# Swapping side chains in an antibody Fv against a Roadblock/LAMTOR2 domain protein

Target, a bacterial Roadblock/LAMTOR2 domain-containing protein: MLETLDRLKSSSGVLAVILTDLDGAILYTASDMDIAPPLVRGMILSFAGYMQQIVTQLDMGKLTEVDVETTTGRIMVVRTKDSVLSILTTRQSNLGIIRIAMGRALKDLSESA

Starting Fv, numbered sequentially along each chain: VH: QVQLQESGAEVMKPGASVKISCKATGYTFTIHQMEWMKQRPGGGLEYIGEINPLNGIKYYNEKFKGKATFTADTSSNTAYMQLSSLTSEDSAVYYCARFSISDLYWGQGTTLTVSS VL: DIELTQSPATLSVTPGDSVSLSCRASQSIRKFLHWYQQKSHEPPRLLIKYASTLESGIPSRFSGSGSGTDFTLSINSVETEDFGMYFCGQFYELPLTFGGGTKLEIK

Predicted complex (target, then binder):
């Protein structure tokens, strides 16, 4: 598991990889950002909370994935059965390579359950 | 102006519980977690944990699991920390805090004295 | 948990002396270290944020340096108001942790 997340973080253009359980406890953190990882975690959890409120109010079940593109990068948040995986990247990152690395990490998370 | 106003000093007996409040003004209460800190007389600072007021997600330092319980009331912009089963080891000054990207804000501190 | 080790525990100086306080982290915390001053019965006062950035309103005789694991707070020409406790704190990962402090006292 840690090696898979380390490979994901090492992918070109990946700025941060943050894994928490559903209660927000940190399971893995690696970040190159100039913002402290606990603050990035807090911002991501607040964002996912707002999105889940919208999903709930629209009667659309549980949030599974959010993909946000900005002028400088991308924020990807994926909720698994037991955890929340968050990835922050540059705009110019190779999304195909990152999606493959994400897929491997998500598979490992589901198999370790 | 961001301000964190804590409740007043408390004197408690062993075995009791106490609830300390932290009222936030000068910013949108739900945009940032509220941190809680402990400082014993003459001692260093200890991080107790934090609560996200928007969704109620909490983090507890392992040292304080079972001792501290966080809640938040968004209608009054107030965070709370309850300390249970008080002992003399809980006598300390307790701070709420908001550690943001560019600014760090501290409450004025709540002194708790636990004595028989 | 990331352990912060401050040294020395006590530093006795005469006003006008220049001093350096050390904070060492058990693993890299990059630049995510703050320095605080605390006087008796007061909340901590932020001096230096992000290892080297002077907080607004703090005298320029205070400066911070370092990154990774080794950090230094320097006070150039200590004044009588500078005596008290000094703490470093990291906010690189949860749980947040603090050093045990350095007491700066008059010789």
């Amino acid at each position: 598991m840690l090696e898979t997340l380390d490979r994901l973080k090492s992918s070109s253009g990946v700025l941060a990889v943050i894994l928490t359980d559903l209660d927000g406890a940190i399971l893995y953190t690696a970040s190159d950002m100039d913002i402290a990882p606990p603050l990035v975690r807090g911002m991501i959890l607040s964002f996912a909370g707002y999105m889940q409120q919208i999903v709930t109010q629209l009667d659309m079940g549980k949030l599974t994935e959010v993909d946000v593109e900005t002028t400088t990068g991308r924020i990807m948040v994926v909720r698994t059965k037991d955890s929340v995986l968050s990835i922050l990247t540059t705009r110019q990152s190779n999304l195909g390579i990152i999606r493959i690395a994400m897929g491997r990490a998500l598979k490992d998370l589901s198999e370790s359950a | 102006q961001v301000q964190l106003q804590e409740s007043g000093a408390e004197v408690m007996k062993p075995g009791a519980s106490v609830k300390i409040s932290c009222k936030a003004t000068g910013y949108t209460f739900t945009i940032h977690q509220m941190e809680w800190m402990k400082q014993r007389p003459g001692g260093g600072l200890e991080y107790i944990g934090e609560i996200n007021p928007l969704n109620g997600i909490k983090y507890y330092n392992e040292k304080f699991k079972g001792k501290a319980t966080f809640t938040a009331d968004t209608s009054s912009n107030t965070a709370y920390m309850q300390l249970s089963s008080l002992t003399s080891e809980d006598s300390a000054v307790y701070y709420c805090a908001r550690f943001s990207i560019s600014d760090l804000y501290w409450g004025q501190g709540t002194t708790l004295t636990v004595s028989s | 948990d990331i352990e912060l080790t401050q040294s020395p525990a006590t530093l006795s100086v005469t006003p006008g002396d220049s001093v350096s306080l050390s904070c060492r982290a058990s693993q890299s915390i990059r630049k995510f270290l703050h320095w605080y001053q605390q006087k008796s019965h007061e909340p901590p006062r932020l001096l230096i944020k992000y290892a080297s950035t002077l907080e607004s309103g703090i005298p320029s005789r205070f400066s911070g340096s370092g990154s990774g694991t080794d950090f230094t707070l320097s006070i150039n020409s200590v004044e009588t108001e500078d005596f008290g406790m000094y703490f470093c704190g990291q906010f690189y990962e949860l749980p947040l942790t603090f050093g045990g402090g350095t007491k700066l006292e008059i010789k």

The structures and binding calls here all come from prediction, and none has been measured.

## VL CDR1 and the target loop

Round 1 is VH p.Tyr59Phe plus VL p.Phe32Tyr. Versus the starting design, our parent for now, predicted binding is weaker. In the parent, VH Tyr59 only grazes target Arg41, while VL Phe32 lies against the target loop at Asp34, Ile35 and Ala36, and against Pro37 beyond it. The variant has no reliable pose. A new hydroxyl may fit poorly on that largely nonpolar patch, but the VH swap could also be responsible.

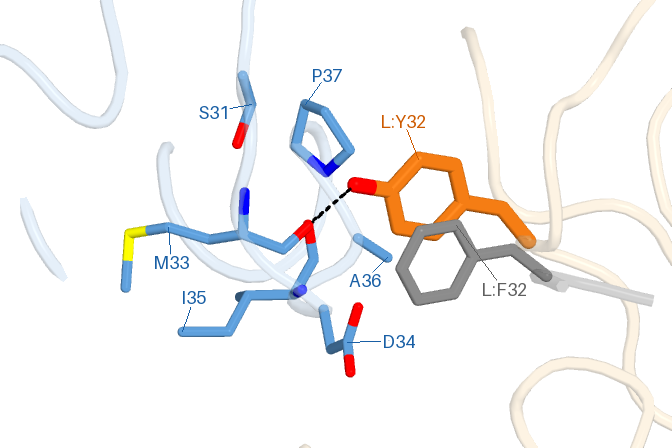
VL p.Phe32Tyr beside target Asp34 to Pro37, with the old side chain gray, the new one orange and the target's residues blue. These views use one predicted model apiece and draw its polar contacts as dashes; the text follows the consensus of the predictions, so the two can differ.

Round 2 scores VL p.Arg30Gly with VL p.Phe32Tyr. Verdict: a predicted loss. VL Arg30 hydrogen-bonds to the backbone of target Ser31, Asp32 and Met33, and glycine has no side chain to do that with. Again the pose is uncertain, and the shared tyrosine remains a suspect.

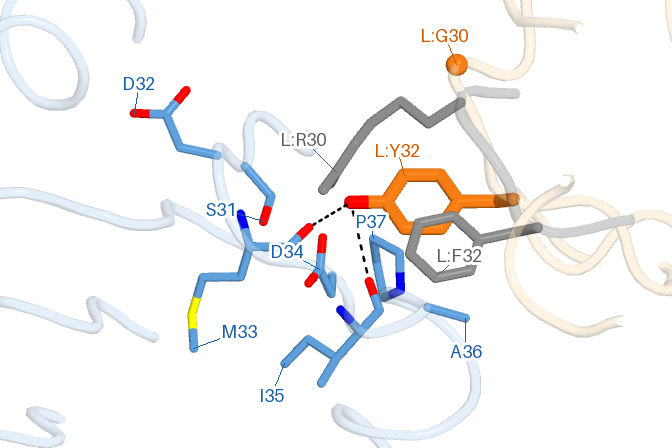
VL p.Phe32Tyr and VL p.Arg30Gly along target Ser31 to Pro37.

## The target helix and the loop beside it

In round 3, the predicted effect of VH p.Asn55Gln with VH p.Ile101Pro is favorable. VH Gln55 keeps the asparagine's hydrogen bond to the backbone of target Leu45 and, being longer, also reaches Gly49. VH Pro101 covers target Ile35 and Met43, as isoleucine does. Elsewhere, the backbones of VH Thr30 and Ile31 gain hydrogen bonds to target Ser46, and VH Gln33 settles against target Gly42. That suggests a closer fit along the helix, though neither swap can take the credit alone. Both go into the parent.

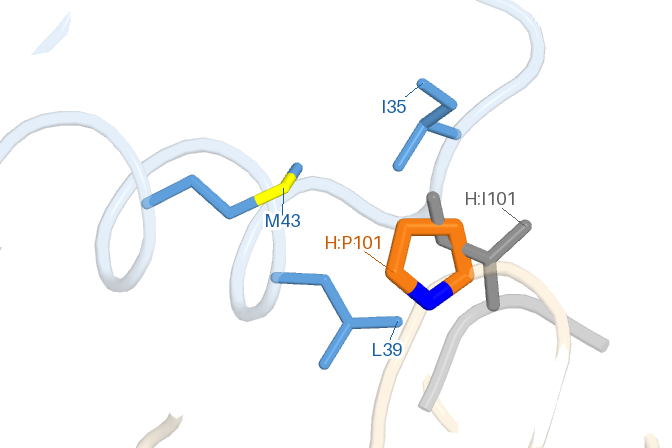
VH p.Ile101Pro with target Ile35, Leu39 and Met43.

Introduced into this parent in round 4, VH p.His32Tyr and VL p.Ile29Val produce a predicted loss in binding. VL position 29 makes no lasting contact with either residue. VH Tyr32 reaches target Met43, which the histidine does not, and packing appears on target Leu39, Val40 and Tyr50. However, VH Ile57 comes off target Gly24, and VL Arg30 loses its bond to the target's Met33 backbone. The extra packing may come at the expense of those contacts.

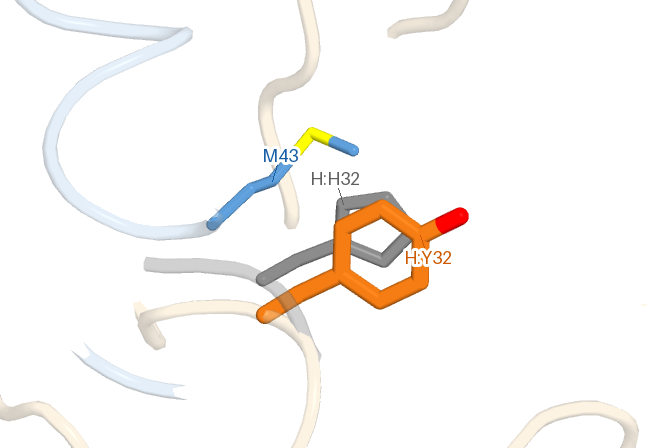
VH p.His32Tyr next to target Met43.

Should the binder carry VL p.Lys31His, as in round 5, its affinity is expected to hold about steady. VL Lys31 lies against target Asp34 and forms a salt bridge with it, whereas histidine just brushes it. That charge pair apparently adds little, perhaps because it competes with water. The parent keeps lysine.

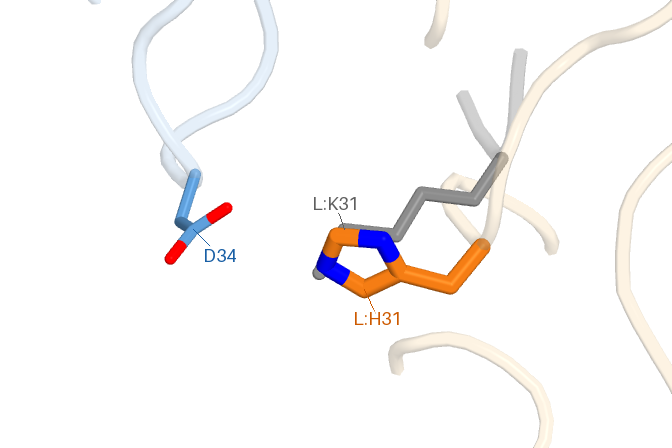
VL p.Lys31His next to target Asp34.

Round 6 is VH p.His32Tyr alone versus the parent: weaker, by prediction. The tyrosine again finds target Met43, while VH Phe99 packs against target Leu39 and VL Tyr50 against target Asp34 and Ile35. The same contacts with target Gly24 and Met33 disappear as in round 4, so the tyrosine is enough to cause those losses in this parent.

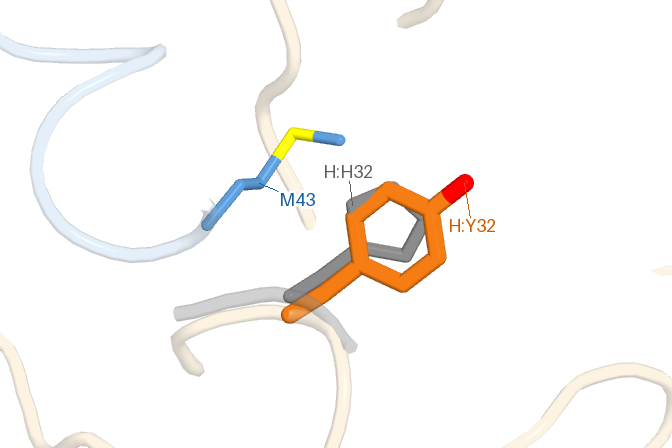
VH p.His32Tyr, made singly, with target Met43.

## Around target Leu39 and Pro37

Round 7 scores VH p.Phe99Tyr with VL p.Phe32Leu. Verdict: a large predicted loss. VH Phe99 has only a glancing contact with target Leu39, and tyrosine adds a polar group near that hydrophobic residue. Leucine at VL 32 gives up the flat ring that spans target Asp34 to Pro37. Either could hurt, and there is no dependable pose to tell them apart.

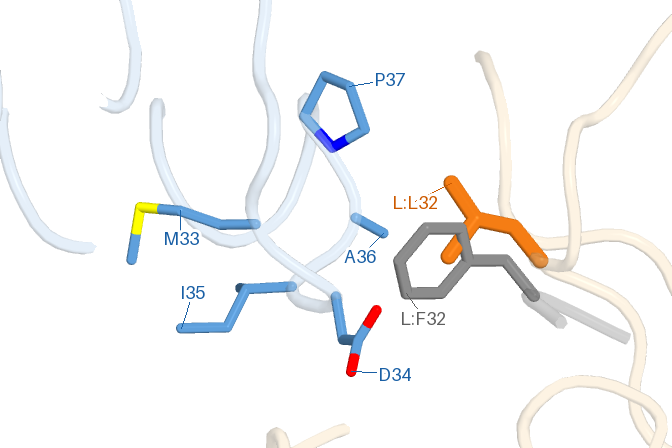
VL p.Phe32Leu beside target Met33 to Pro37.

In round 8, the modelled effect of VH p.Phe99Leu with VL p.Tyr50Arg on binding is favorable. VH Leu99 packs properly against target Leu39, and VH His32 now reaches target Met43. VL Tyr50 only skims target Asp34, Ala36 and Leu39, and its arginine replacement makes no steady contact. VL Lys31 also stops packing against target Asp34. Removing two loosely engaged rings may let the helix seat better, but the swaps are not tested separately. Both join the parent.

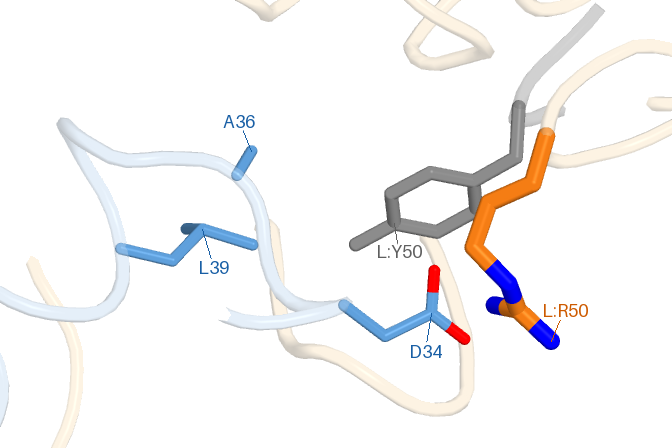
VL p.Tyr50Arg near target Asp34, Ala36 and Leu39.

## VH CDR2 and the flanking contacts

Introduced together in round 9, VH p.Ile57Val and VL p.Phe32Trp produce a steep drop in predicted binding. VH Ile57 rests on target Asp23, Gly24 and Leu45, and the shorter valine holds none of them. VL Trp32 keeps target Ile35 to Pro37 but loses Asp34. New contacts appear, including a salt bridge from VL Arg50 to target Asp34, yet VH Thr30 loses its hydrogen bonds to target Ser46 and Tyr50, and VH His32 leaves target Met43. The Fv seems to shift at the expense of its hold on the helix.

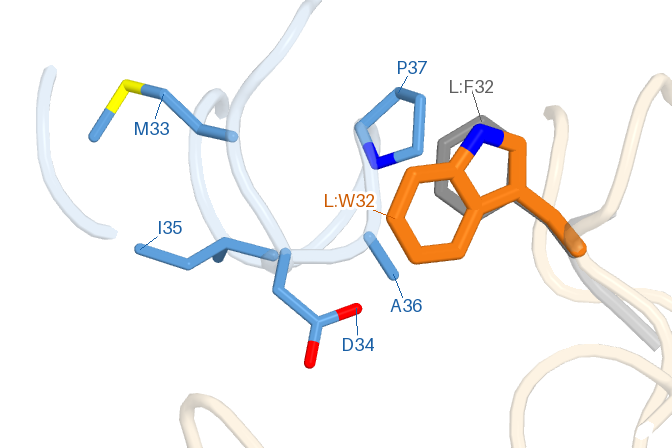
VL p.Phe32Trp with target Met33 to Pro37, the old binder overlaid on the new pose.

Should the binder carry round 10's VH p.Ile31Tyr and VH p.Ile57His, its predicted affinity will fall sharply. Neither new residue keeps a steady contact, so the backbone bond from VH 31 to target Ser46 goes, along with the packing at VH 57. VH Thr30 and His32 lose the same contacts as in round 9, while VH Pro101 again picks up target Leu39. Both rounds replace VH Ile57, which hints that its hydrophobic reach matters, though each includes another swap.

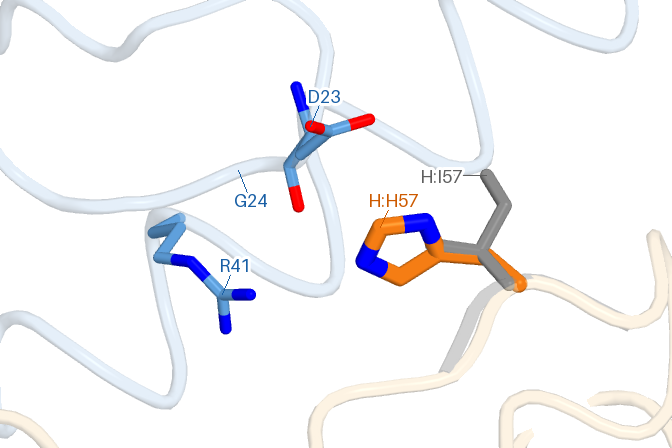
VH p.Ile57His with target Asp23, Gly24 and Arg41, the old binder overlaid on the new pose.

Round 11 is VL p.Arg30His plus VL p.Leu94Gln versus the parent: predicted to be much weaker. Histidine is probably too short to reproduce the arginine's bonds to the target backbone at Ser31 to Met33, and glutamine puts a polar amide where leucine meets target Pro38. No trustworthy pose emerges, so both explanations are inferences.

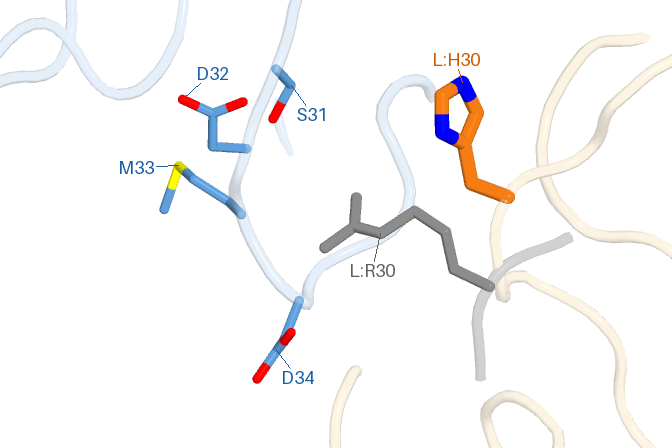
VL p.Arg30His beside target Ser31 to Asp34.

## The helix face and its neighbors

Round 12 scores VH p.His32Tyr on the current parent. Verdict: a predicted gain. Here histidine already touches target Met43, and tyrosine keeps that contact. VH Asn52 gains a hydrogen bond to the backbone of target Gly42, and the losses seen in rounds 4 and 6 do not recur. The parent now differs by VH Leu99 and VL Arg50, which may leave room for the larger ring. VH Tyr32 is carried forward.

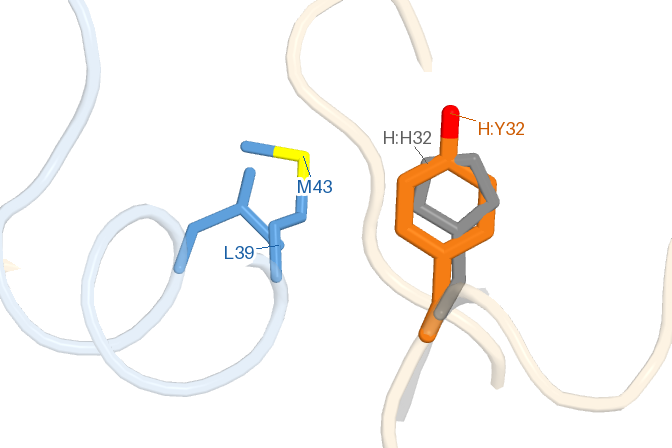
VH p.His32Tyr with target Leu39 and Met43.

In round 13, the computed effect of VH p.Glu50Leu with VL p.Leu94Ile is strongly detrimental. VL Ile94 still sits on target Pro38, but VH Leu50 cannot replace the glutamate's salt bridge to target Arg41. VH Tyr32 gains target Leu39, while VH Thr30 stops packing on target Tyr50 and VH Pro101 leaves target Met43. The lost charge pair is the likelier cause, although it is not isolated.

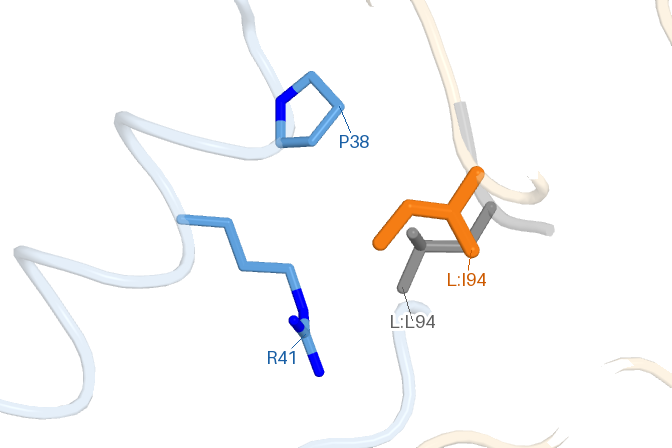
VL p.Leu94Ile near target Pro38 and Arg41.

Introduced in round 14, VH p.Leu99Arg and VL p.Phe32Val produce a large loss in predicted binding. Arginine brings a charge to the spot where leucine meets target Leu39, and valine is likely too small to cover target Asp34 to Pro37. The variant cannot be placed with confidence, so the blame stays shared.

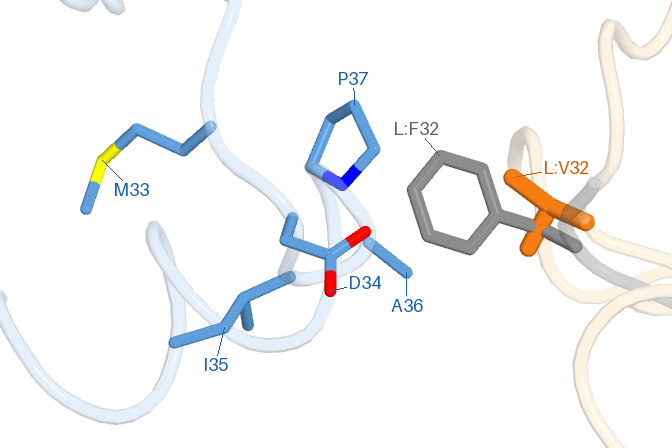
VL p.Phe32Val with target Met33 to Pro37, the variant overlaid on the earlier design's pose.

Should the binder carry just VH p.Thr30Ser, as in round 15, its affinity is predicted to plunge. VH Thr30 packs against and hydrogen-bonds to target Tyr50, and its backbone bonds to target Ser46. Serine keeps the hydroxyl but holds none of these contacts. VH Tyr32 also loses target Met43, and VH Leu54 loses target Gly49. The threonine's methyl group probably both packs and helps orient the hydroxyl.

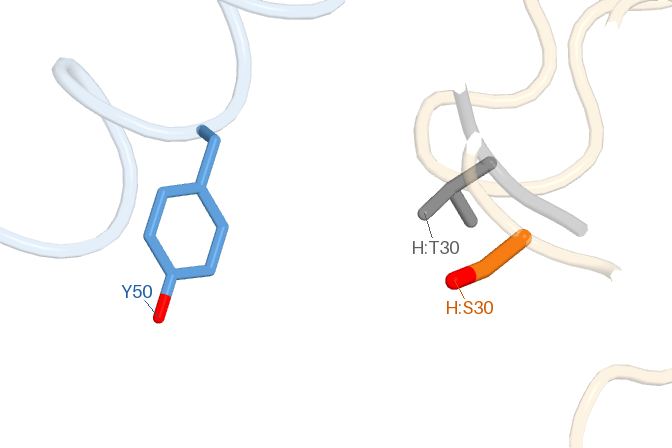
VH p.Thr30Ser next to target Tyr50.

Round 16 is VH p.Leu54Arg plus VH p.Pro101Phe versus the parent: far weaker in the prediction, with no credible pose. VH Leu54 lies over target Ser46, Gly49 and Tyr50, an uncharged surface that may suit arginine poorly. Phenylalanine at VH 101 may crowd target Ile35 and Met43, where both isoleucine and proline fit.

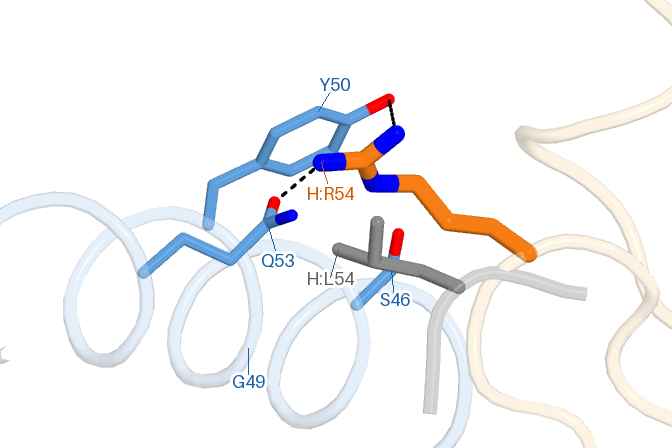
VH p.Leu54Arg with target Ser46, Gly49, Tyr50 and Gln53.

## What this target wants

The best design comes from round 12 and carries VH p.His32Tyr, p.Asn55Gln, p.Phe99Leu and p.Ile101Pro, plus VL p.Tyr50Arg. It is predicted to bind far better than the start, with a confidently modelled interface.

Its sequence: VH: QVQLQESGAEVMKPGASVKISCKATGYTFTIYQMEWMKQRPGGGLEYIGEINPLQGIKYYNEKFKGKATFTADTSSNTAYMQLSSLTSEDSAVYYCARLSPSDLYWGQGTTLTVSS VL: DIELTQSPATLSVTPGDSVSLSCRASQSIRKFLHWYQQKSHEPPRLLIKRASTLESGIPSRFSGSGSGTDFTLSINSVETEDFGMYFCGQFYELPLTFGGGTKLEIK

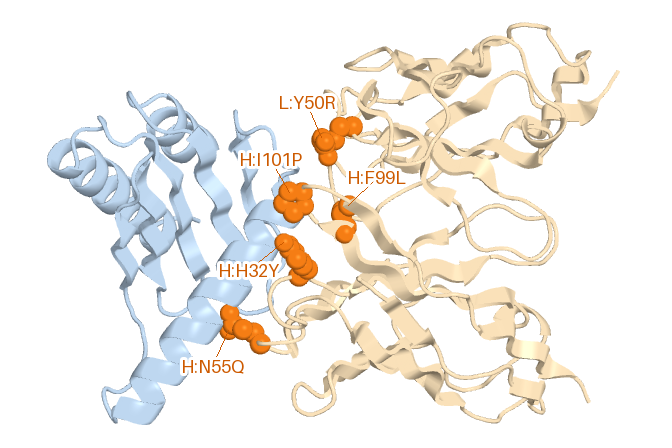
The whole final complex, with the target pale blue, the binder pale orange and side chains that differ from the start as orange spheres.

Along the target helix, the predictions favor hydrogen bonds backed by close packing. VH Thr30 against target Ser46 and Tyr50 has the clearest support, since even serine is a poor substitute. VH Asn52 and Gln55 supply amides that bond to the helix, and VH Glu50 supplies an acid for target Arg41. The favored designs have compact nonpolar residues at VH Leu54, Ile57, Leu99 and Pro101. Tyrosine at VH 32, against target Met43, helps only in the parent that has VH Leu99 and VL Arg50.

On the loop side, the predictions favor keeping VL Arg30 for the target backbone, VL Phe32 over target Asp34 to Pro37, and a hydrophobic VL 94 on target Pro38. Every variant that replaces VL Phe32 fares worse, though always with a second swap. The salt bridge from VL Lys31 looks dispensable.

The predictions argue against putting charge or extra bulk on the tight nonpolar contacts, and against gaining new contacts at the cost of the hydrogen bonds to target Ser46 and Tyr50.